Nanobody variants against an MqsA family antitoxin

The target was a type II toxin-antitoxin system MqsA family antitoxin from Oscillospiraceae: MTCYLCNGNYKQSTTTHFVDLKKCMVIVKHVPCWECEQCGEIVYDDAVAERLDAIIKQVAEMMTEIAVVEYTDSKAA

The starting binder was a 118-residue nanobody (VHH): ELQLVESGGGLVQAGGSLTVSCAASGFAFSLYATGWSRQAPGKERELVAYIARTGITIYEDTVKGRFTISRDNAKNTLYLQMNSLKPEDTAMYYCARLDGAKYDPPYWGQGTQVTVSG

The site combined nonpolar loop residues with an acidic helix. In the starting model, the binder's CDR1 lay against target Asp46, Ala49, Leu52 and Asp53 on that helix. CDR2 covered target loop residues Tyr4, Leu5 and Tyr44, while CDR3 reached target Met1, Tyr4, Trp34 and Asp46. Numbering is sequential along each chain and follows no antibody scheme.

All structures and binding outcomes here were computed, not measured in an assay. Each round was compared with the template, meaning the best design up to that point.

1. K102S shortened a CDR3 lysine that only grazed target Met1. The change was predicted to be neutral and was not kept. Serine brushed the same residue, suggesting that the lysine's length and charge contributed little in this template.

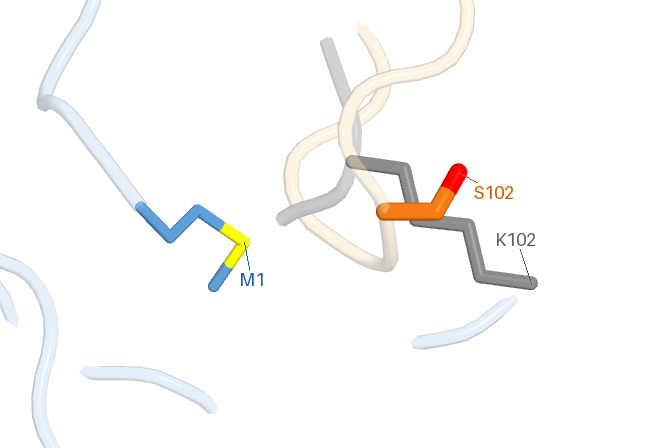
K102S beside target Met1, with the old side chain in gray, the new one in orange and the target in blue. These views use one predicted model apiece and draw its polar contacts as dashes; the description keeps to bonds found in a majority of the models.

2. L31F put an aromatic ring in place of the CDR1 leucine that rested against target Ala49, Leu52 and Asp53. Predicted affinity was lower. The variant could not be placed reliably, so its contacts were unknown, but a rigid ring may have suited the helix surface less well than a compact, branched side chain.

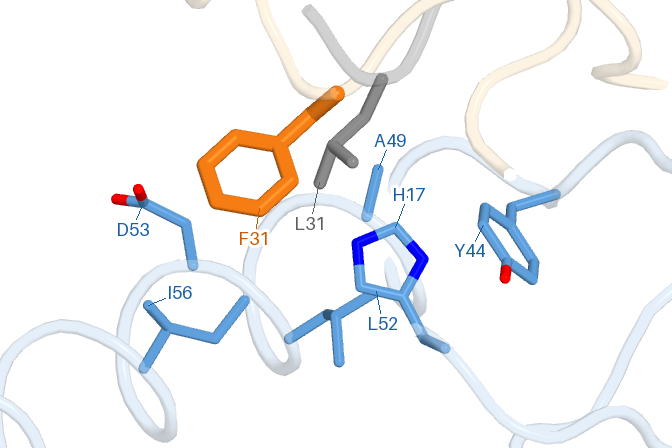
L31F among target His17, Tyr44, Ala49, Leu52, Asp53 and Ile56.

3. Y50F + R97D + Y103N altered three contacting residues. Binder Tyr50 lay against target Tyr4 and Leu5 and hydrogen-bonded to their backbone, binder Arg97 formed a salt bridge with target Asp46, and binder Tyr103 touched target Tyr4. The combination was computed to be unfavorable, and no dependable pose emerged. An aspartate facing target Asp46 could have been repelled, although the three effects could not be separated.

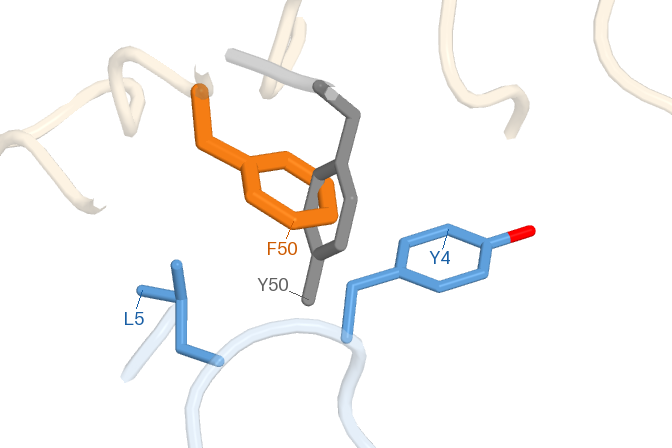
Y50F with target Tyr4 and Leu5.

4. L31Y introduced tyrosine where the binder's leucine met target Ala49, Leu52 and Asp53. It was predicted to destabilize the complex. The binding geometry was uncertain, but the agreement with phenylalanine pointed to the ring's bulk or shape more than to the hydroxyl.

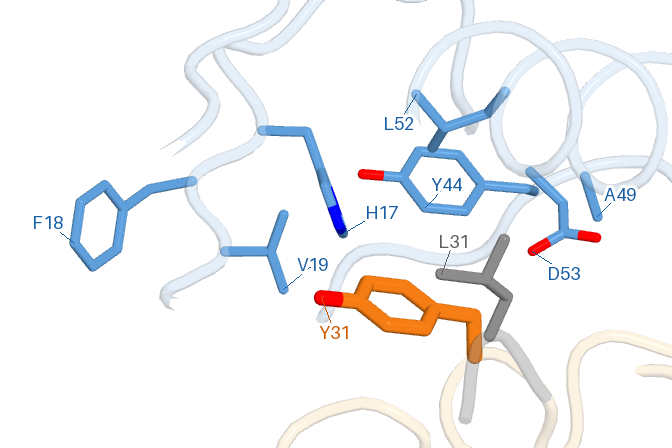
L31Y laid onto the template's pose, near target His17, Tyr44, Ala49, Leu52 and Asp53.

5. Y50G + R97G + A101P replaced the binder's tyrosine on target Tyr4 and Leu5, its arginine paired with target Asp46, and its alanine against target Met1 and Trp34. The result was a predicted loss, without a trustworthy pose. The glycines removed two interacting side chains and proline restricted the CDR3 backbone, any of which might have been responsible.

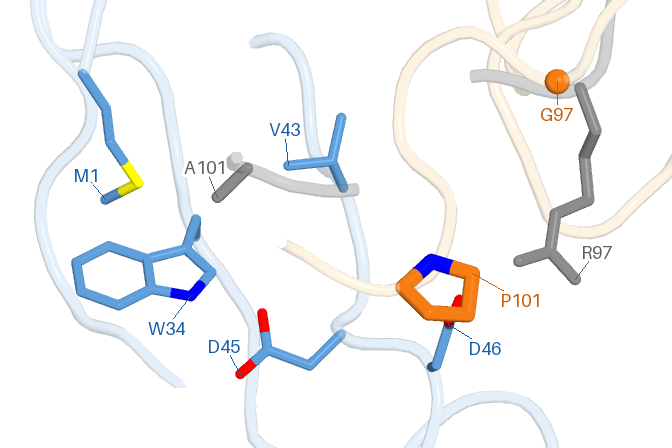
A101P and R97G laid onto the template's pose, with target Met1, Trp34, Val43, Asp45 and Asp46.

6. I58K exchanged a CDR2 isoleucine that leaned on target Leu5 for lysine. This was predicted to stabilize the complex, and the variant became the template. Lys58 kept that contact and added hydrogen bonds to the backbone of target Tyr4 and Leu5. Binder Tyr50 gained a hydrogen bond to target Glu41, and binder Asp99 no longer sat close to target Asp46. Lysine probably suited this loop by offering both a hydrocarbon stem for the leucine and an amino group for exposed carbonyls.

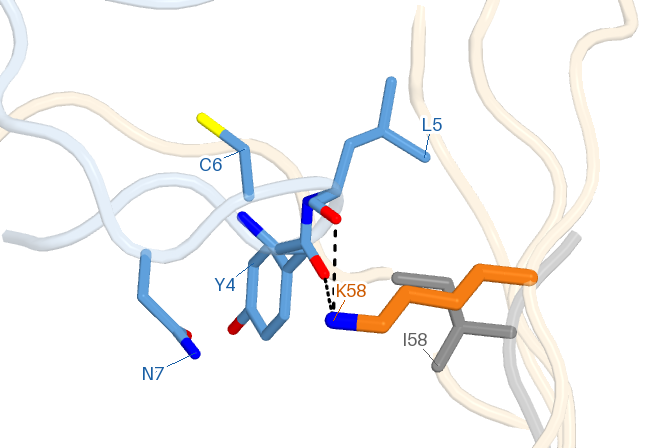
I58K beside target Tyr4, Leu5, Cys6 and Asn7.

7. Y50H substituted histidine for the binder tyrosine that now lay on target Tyr4 and Leu5 and hydrogen-bonded to target Glu41. Predicted affinity was far lower, and the variant had no reliable placement. This single change marked Tyr50 as important, perhaps because a smaller, more polar ring could not both cover the nonpolar pair and reach the glutamate.

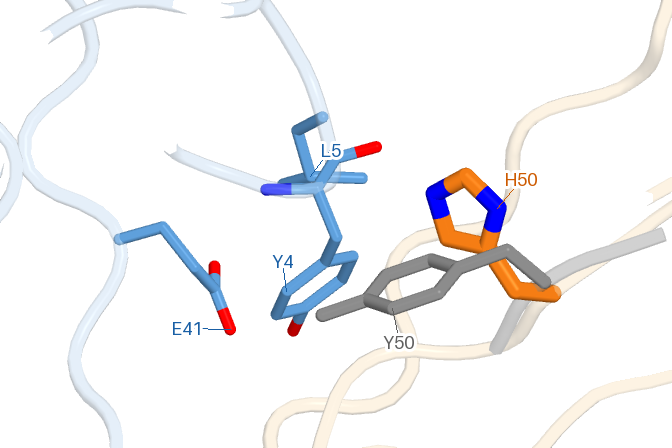
Y50H with target Tyr4, Leu5 and Glu41.

8. Y50R + R97Q + G100M changed that same tyrosine, the arginine bridging to target Asp46, and a CDR3 glycine that skimmed target Met1, Val43 and Tyr44. The set was computed to be strongly unfavorable. No new contacts could be assigned with confidence. Given the previous round, losing Tyr50 might have sufficed, though removing the charge at binder position 97 could have added to the cost.

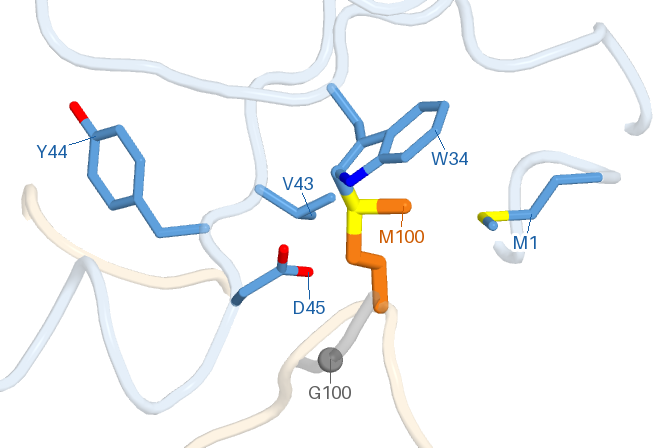
G100M among target Met1, Trp34, Val43, Tyr44 and Asp45.

9. A52S + I56R + Y103G involved binder Ala52, in marginal contact with target Glu41, binder Ile56, against target Leu5, and binder Tyr103, which by now had no consistent target partner. Together they gave a predicted gain, and all three entered the template. Arg56 stayed against target Leu5 and formed a salt bridge with target Glu41. Ser52 and Gly103 added no contacts, and binder Lys58 lost its bond to the backbone of target Leu5. The salt bridge was a plausible explanation, but no variant isolated it.

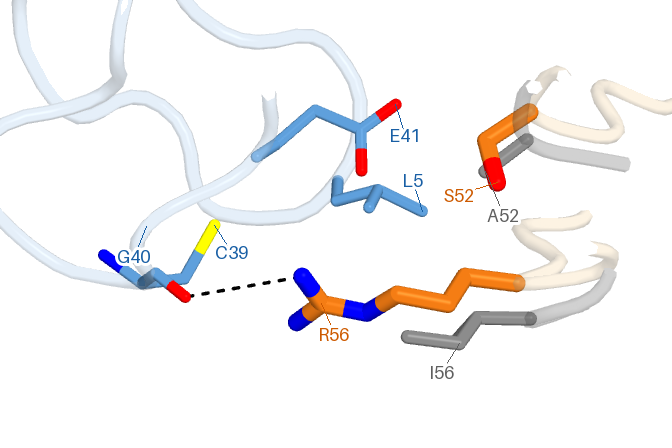
I56R and A52S near target Leu5, Cys39, Gly40 and Glu41.

10. Y32T + R53W + G100D spanned all three CDRs. Binder Tyr32 touched target Asp46 and Ala49 and hydrogen-bonded to the former, while binder Arg53 lay against target Tyr44 and binder Gly100 shared a backbone hydrogen bond with it. The combination was predicted to be deleterious. Trp53 contacted target His17 and Tyr44 and bonded to the backbone of target Ile42, but Thr32 only grazed target Ala49, and Asp100 only target Met1. The hydrogen bonds lost at positions 32 and 100, or the extra acid near an acidic surface, may have outweighed the added contacts.

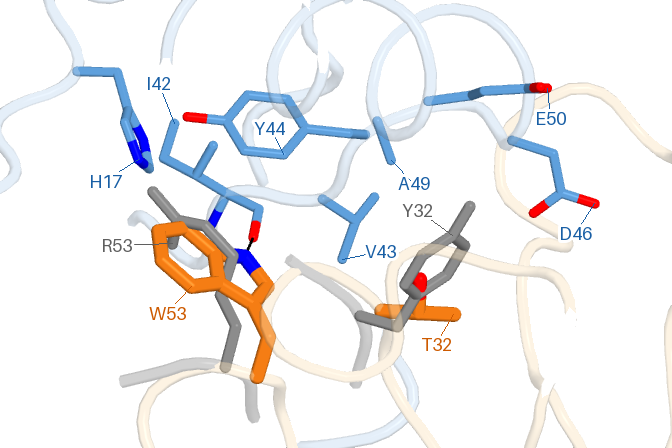
R53W and Y32T with target His17, Ile42, Tyr44, Asp46 and Ala49.

11. L31Y was applied to the current template, in which the leucine still contacted target Ala49, Leu52 and Asp53. It was computed to be unfavorable. Tyr31 kept target Leu52 and Asp53 and reached target His17 and Ile56, but left Ala49. Its wider reach apparently did not make up for the fit of leucine.

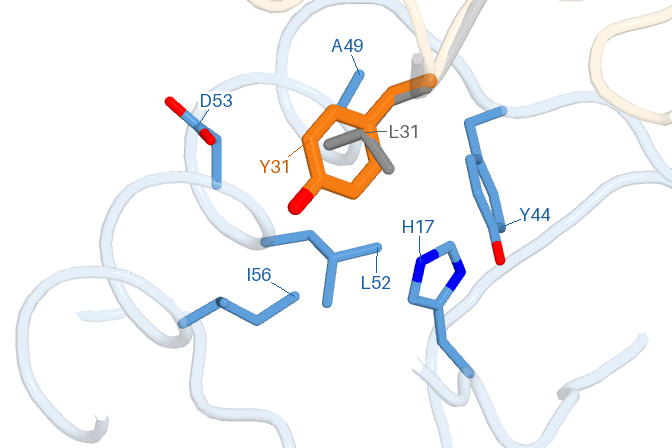
L31Y among target His17, Tyr44, Ala49, Leu52, Asp53 and Ile56.

12. Y32R placed a positive charge where the binder's tyrosine hydrogen-bonded to target Asp46 and lay against it and Ala49. Predicted affinity was about the same, so the template stood. Arg32 formed a salt bridge with target Asp46, but the Ala49 contact disappeared, as did the backbone bond between binder Gly100 and target Tyr44. These effects may have roughly cancelled.

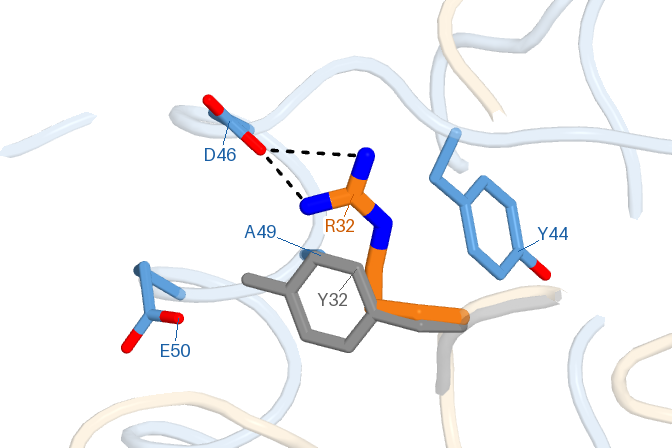
Y32R beside target Tyr44, Asp46, Ala49 and Glu50.

13. S52K lengthened a CDR2 residue that scarcely reached target Glu41. A large predicted loss followed. Lys52 made a salt bridge with that glutamate, but the pose shifted: binder Tyr50 and Arg56 both lost their bonds to it, and binder Tyr32 no longer rested against target Asp46. The lysine seemed to compete for a group that already had partners, disrupting more than it supplied.

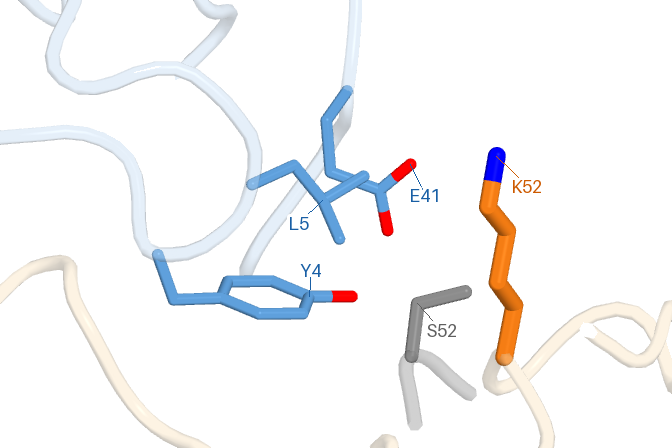
S52K with target Tyr4, Leu5 and Glu41.

14. D99G removed a CDR3 carboxylate that sat near target Asp45. The change was predicted to be beneficial and was carried forward. Gly99 made only glancing contact with target Met1, Tyr44 and Asp46, while binder Lys102 settled against target Trp34 and binder Asp104 hydrogen-bonded to the backbone of target Asp46. Relief of charge repulsion or a more adaptable loop could explain the gain, although Asp104 itself now lay near the negative charge of target Asp46.

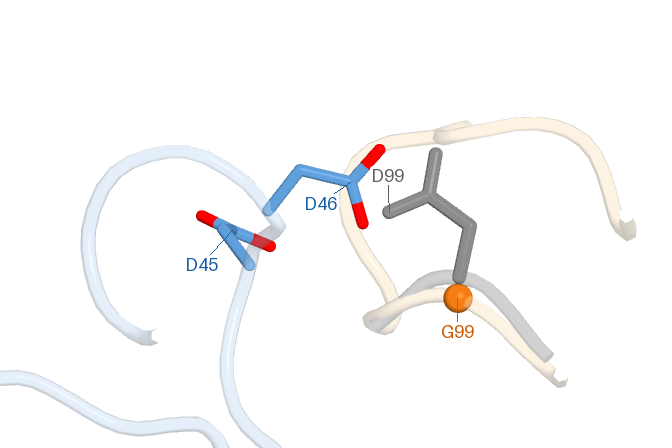
D99G beside target Asp45 and Asp46.

15. L31Y was made in the template carrying Gly99, again replacing the leucine against target Ala49, Leu52 and Asp53. Predicted affinity was lower. Tyr31 retained all three contacts and added target His17 and Ile56, so lost packing did not explain the result. Neighboring binder Tyr32 traded its hydrogen bond to the side chain of target Asp46 for bonds to that residue's backbone and to target Glu50, suggesting that the larger ring disturbed the seating of CDR1.

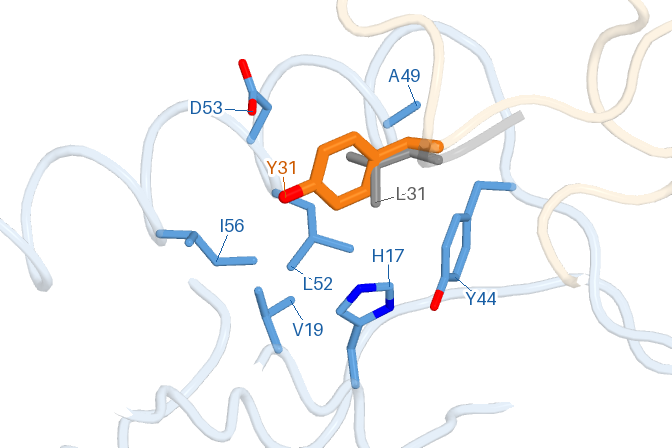
L31Y near target His17, Val19, Ala49, Leu52, Asp53 and Ile56.

16. A101Y enlarged a CDR3 alanine lying against target Met1, Tyr10 and Trp34. It was predicted to be neutral and was not adopted. Tyr101 touched the same residues, while binder Lys102 lost contact with target Trp34. The patch seemed to have room for a ring without rewarding it.

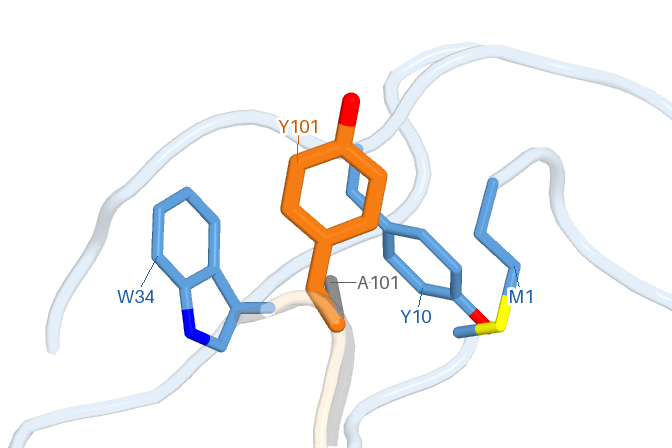
A101Y with target Met1, Tyr10 and Trp34.

17. G100N added an amide side chain to the binder glycine that lightly touched target Met1, Val43, Tyr44 and Asp45. Predicted affinity was essentially unchanged, and the template was retained. Asn100 made fuller contact with target Tyr44 and Asp45, perhaps offset by the cost of stripping water from a polar group or by reduced backbone freedom.

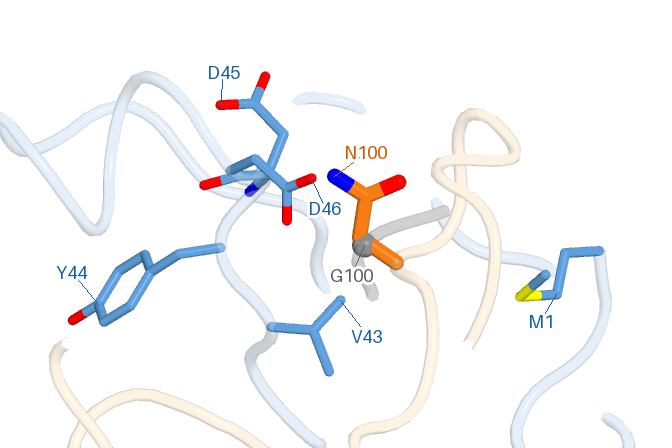
G100N among target Met1, Val43, Tyr44, Asp45 and Asp46.

The best design was the template from round 14, carrying A52S + I56R + I58K + D99G + Y103G: ELQLVESGGGLVQAGGSLTVSCAASGFAFSLYATGWSRQAPGKERELVAYISRTGRTKYEDTVKGRFTISRDNAKNTLYLQMNSLKPEDTAMYYCARLGGAKGDPPYWGQGTQVTVSG

Its predicted affinity was far higher than that of the starting nanobody, and its interface was modelled with moderate confidence.

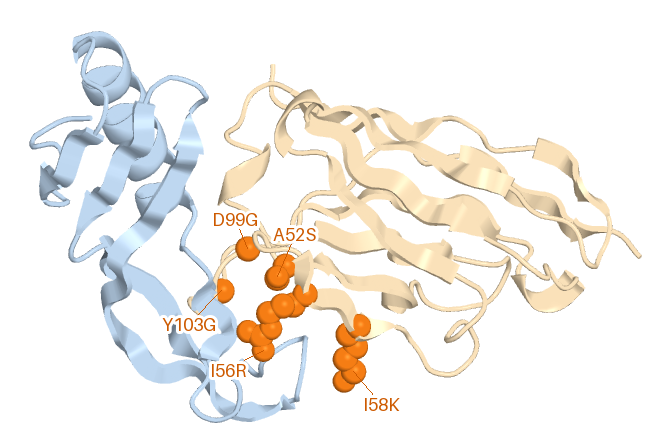
The final complex, with the target in pale blue, the binder in pale orange and the side chains that differ from the start as orange spheres.

Around target Tyr4, Leu5 and Glu41, the predictions favored binder side chains that joined a nonpolar body to a polar tip. In the final model, Tyr50, Arg56 and Lys58 all lay against target Leu5, with the first two bonding to target Glu41 and the last two to the target's backbone. Histidine at binder position 50 was strongly disfavored. So was lysine at position 52, where the small alanine and serine were accommodated.

Along the target helix, the predictions favored leucine over aromatic rings at binder position 31, and a long hydrogen-bond donor, tyrosine or arginine, at position 32. Binder Arg97 paired with target Asp46, and binder Arg53 engaged target Ile42 and Tyr44. Both appeared worth keeping, although neither was changed alone. In CDR3, glycine was preferred to aspartate at position 99, near target Asp45 and Asp46, while positions 100 to 102 tolerated the single changes tried without benefit. Overall, the predictions favored complementing the target's acids and exposed backbone, and avoiding extra bulk or charge wherever it displaced existing bonds.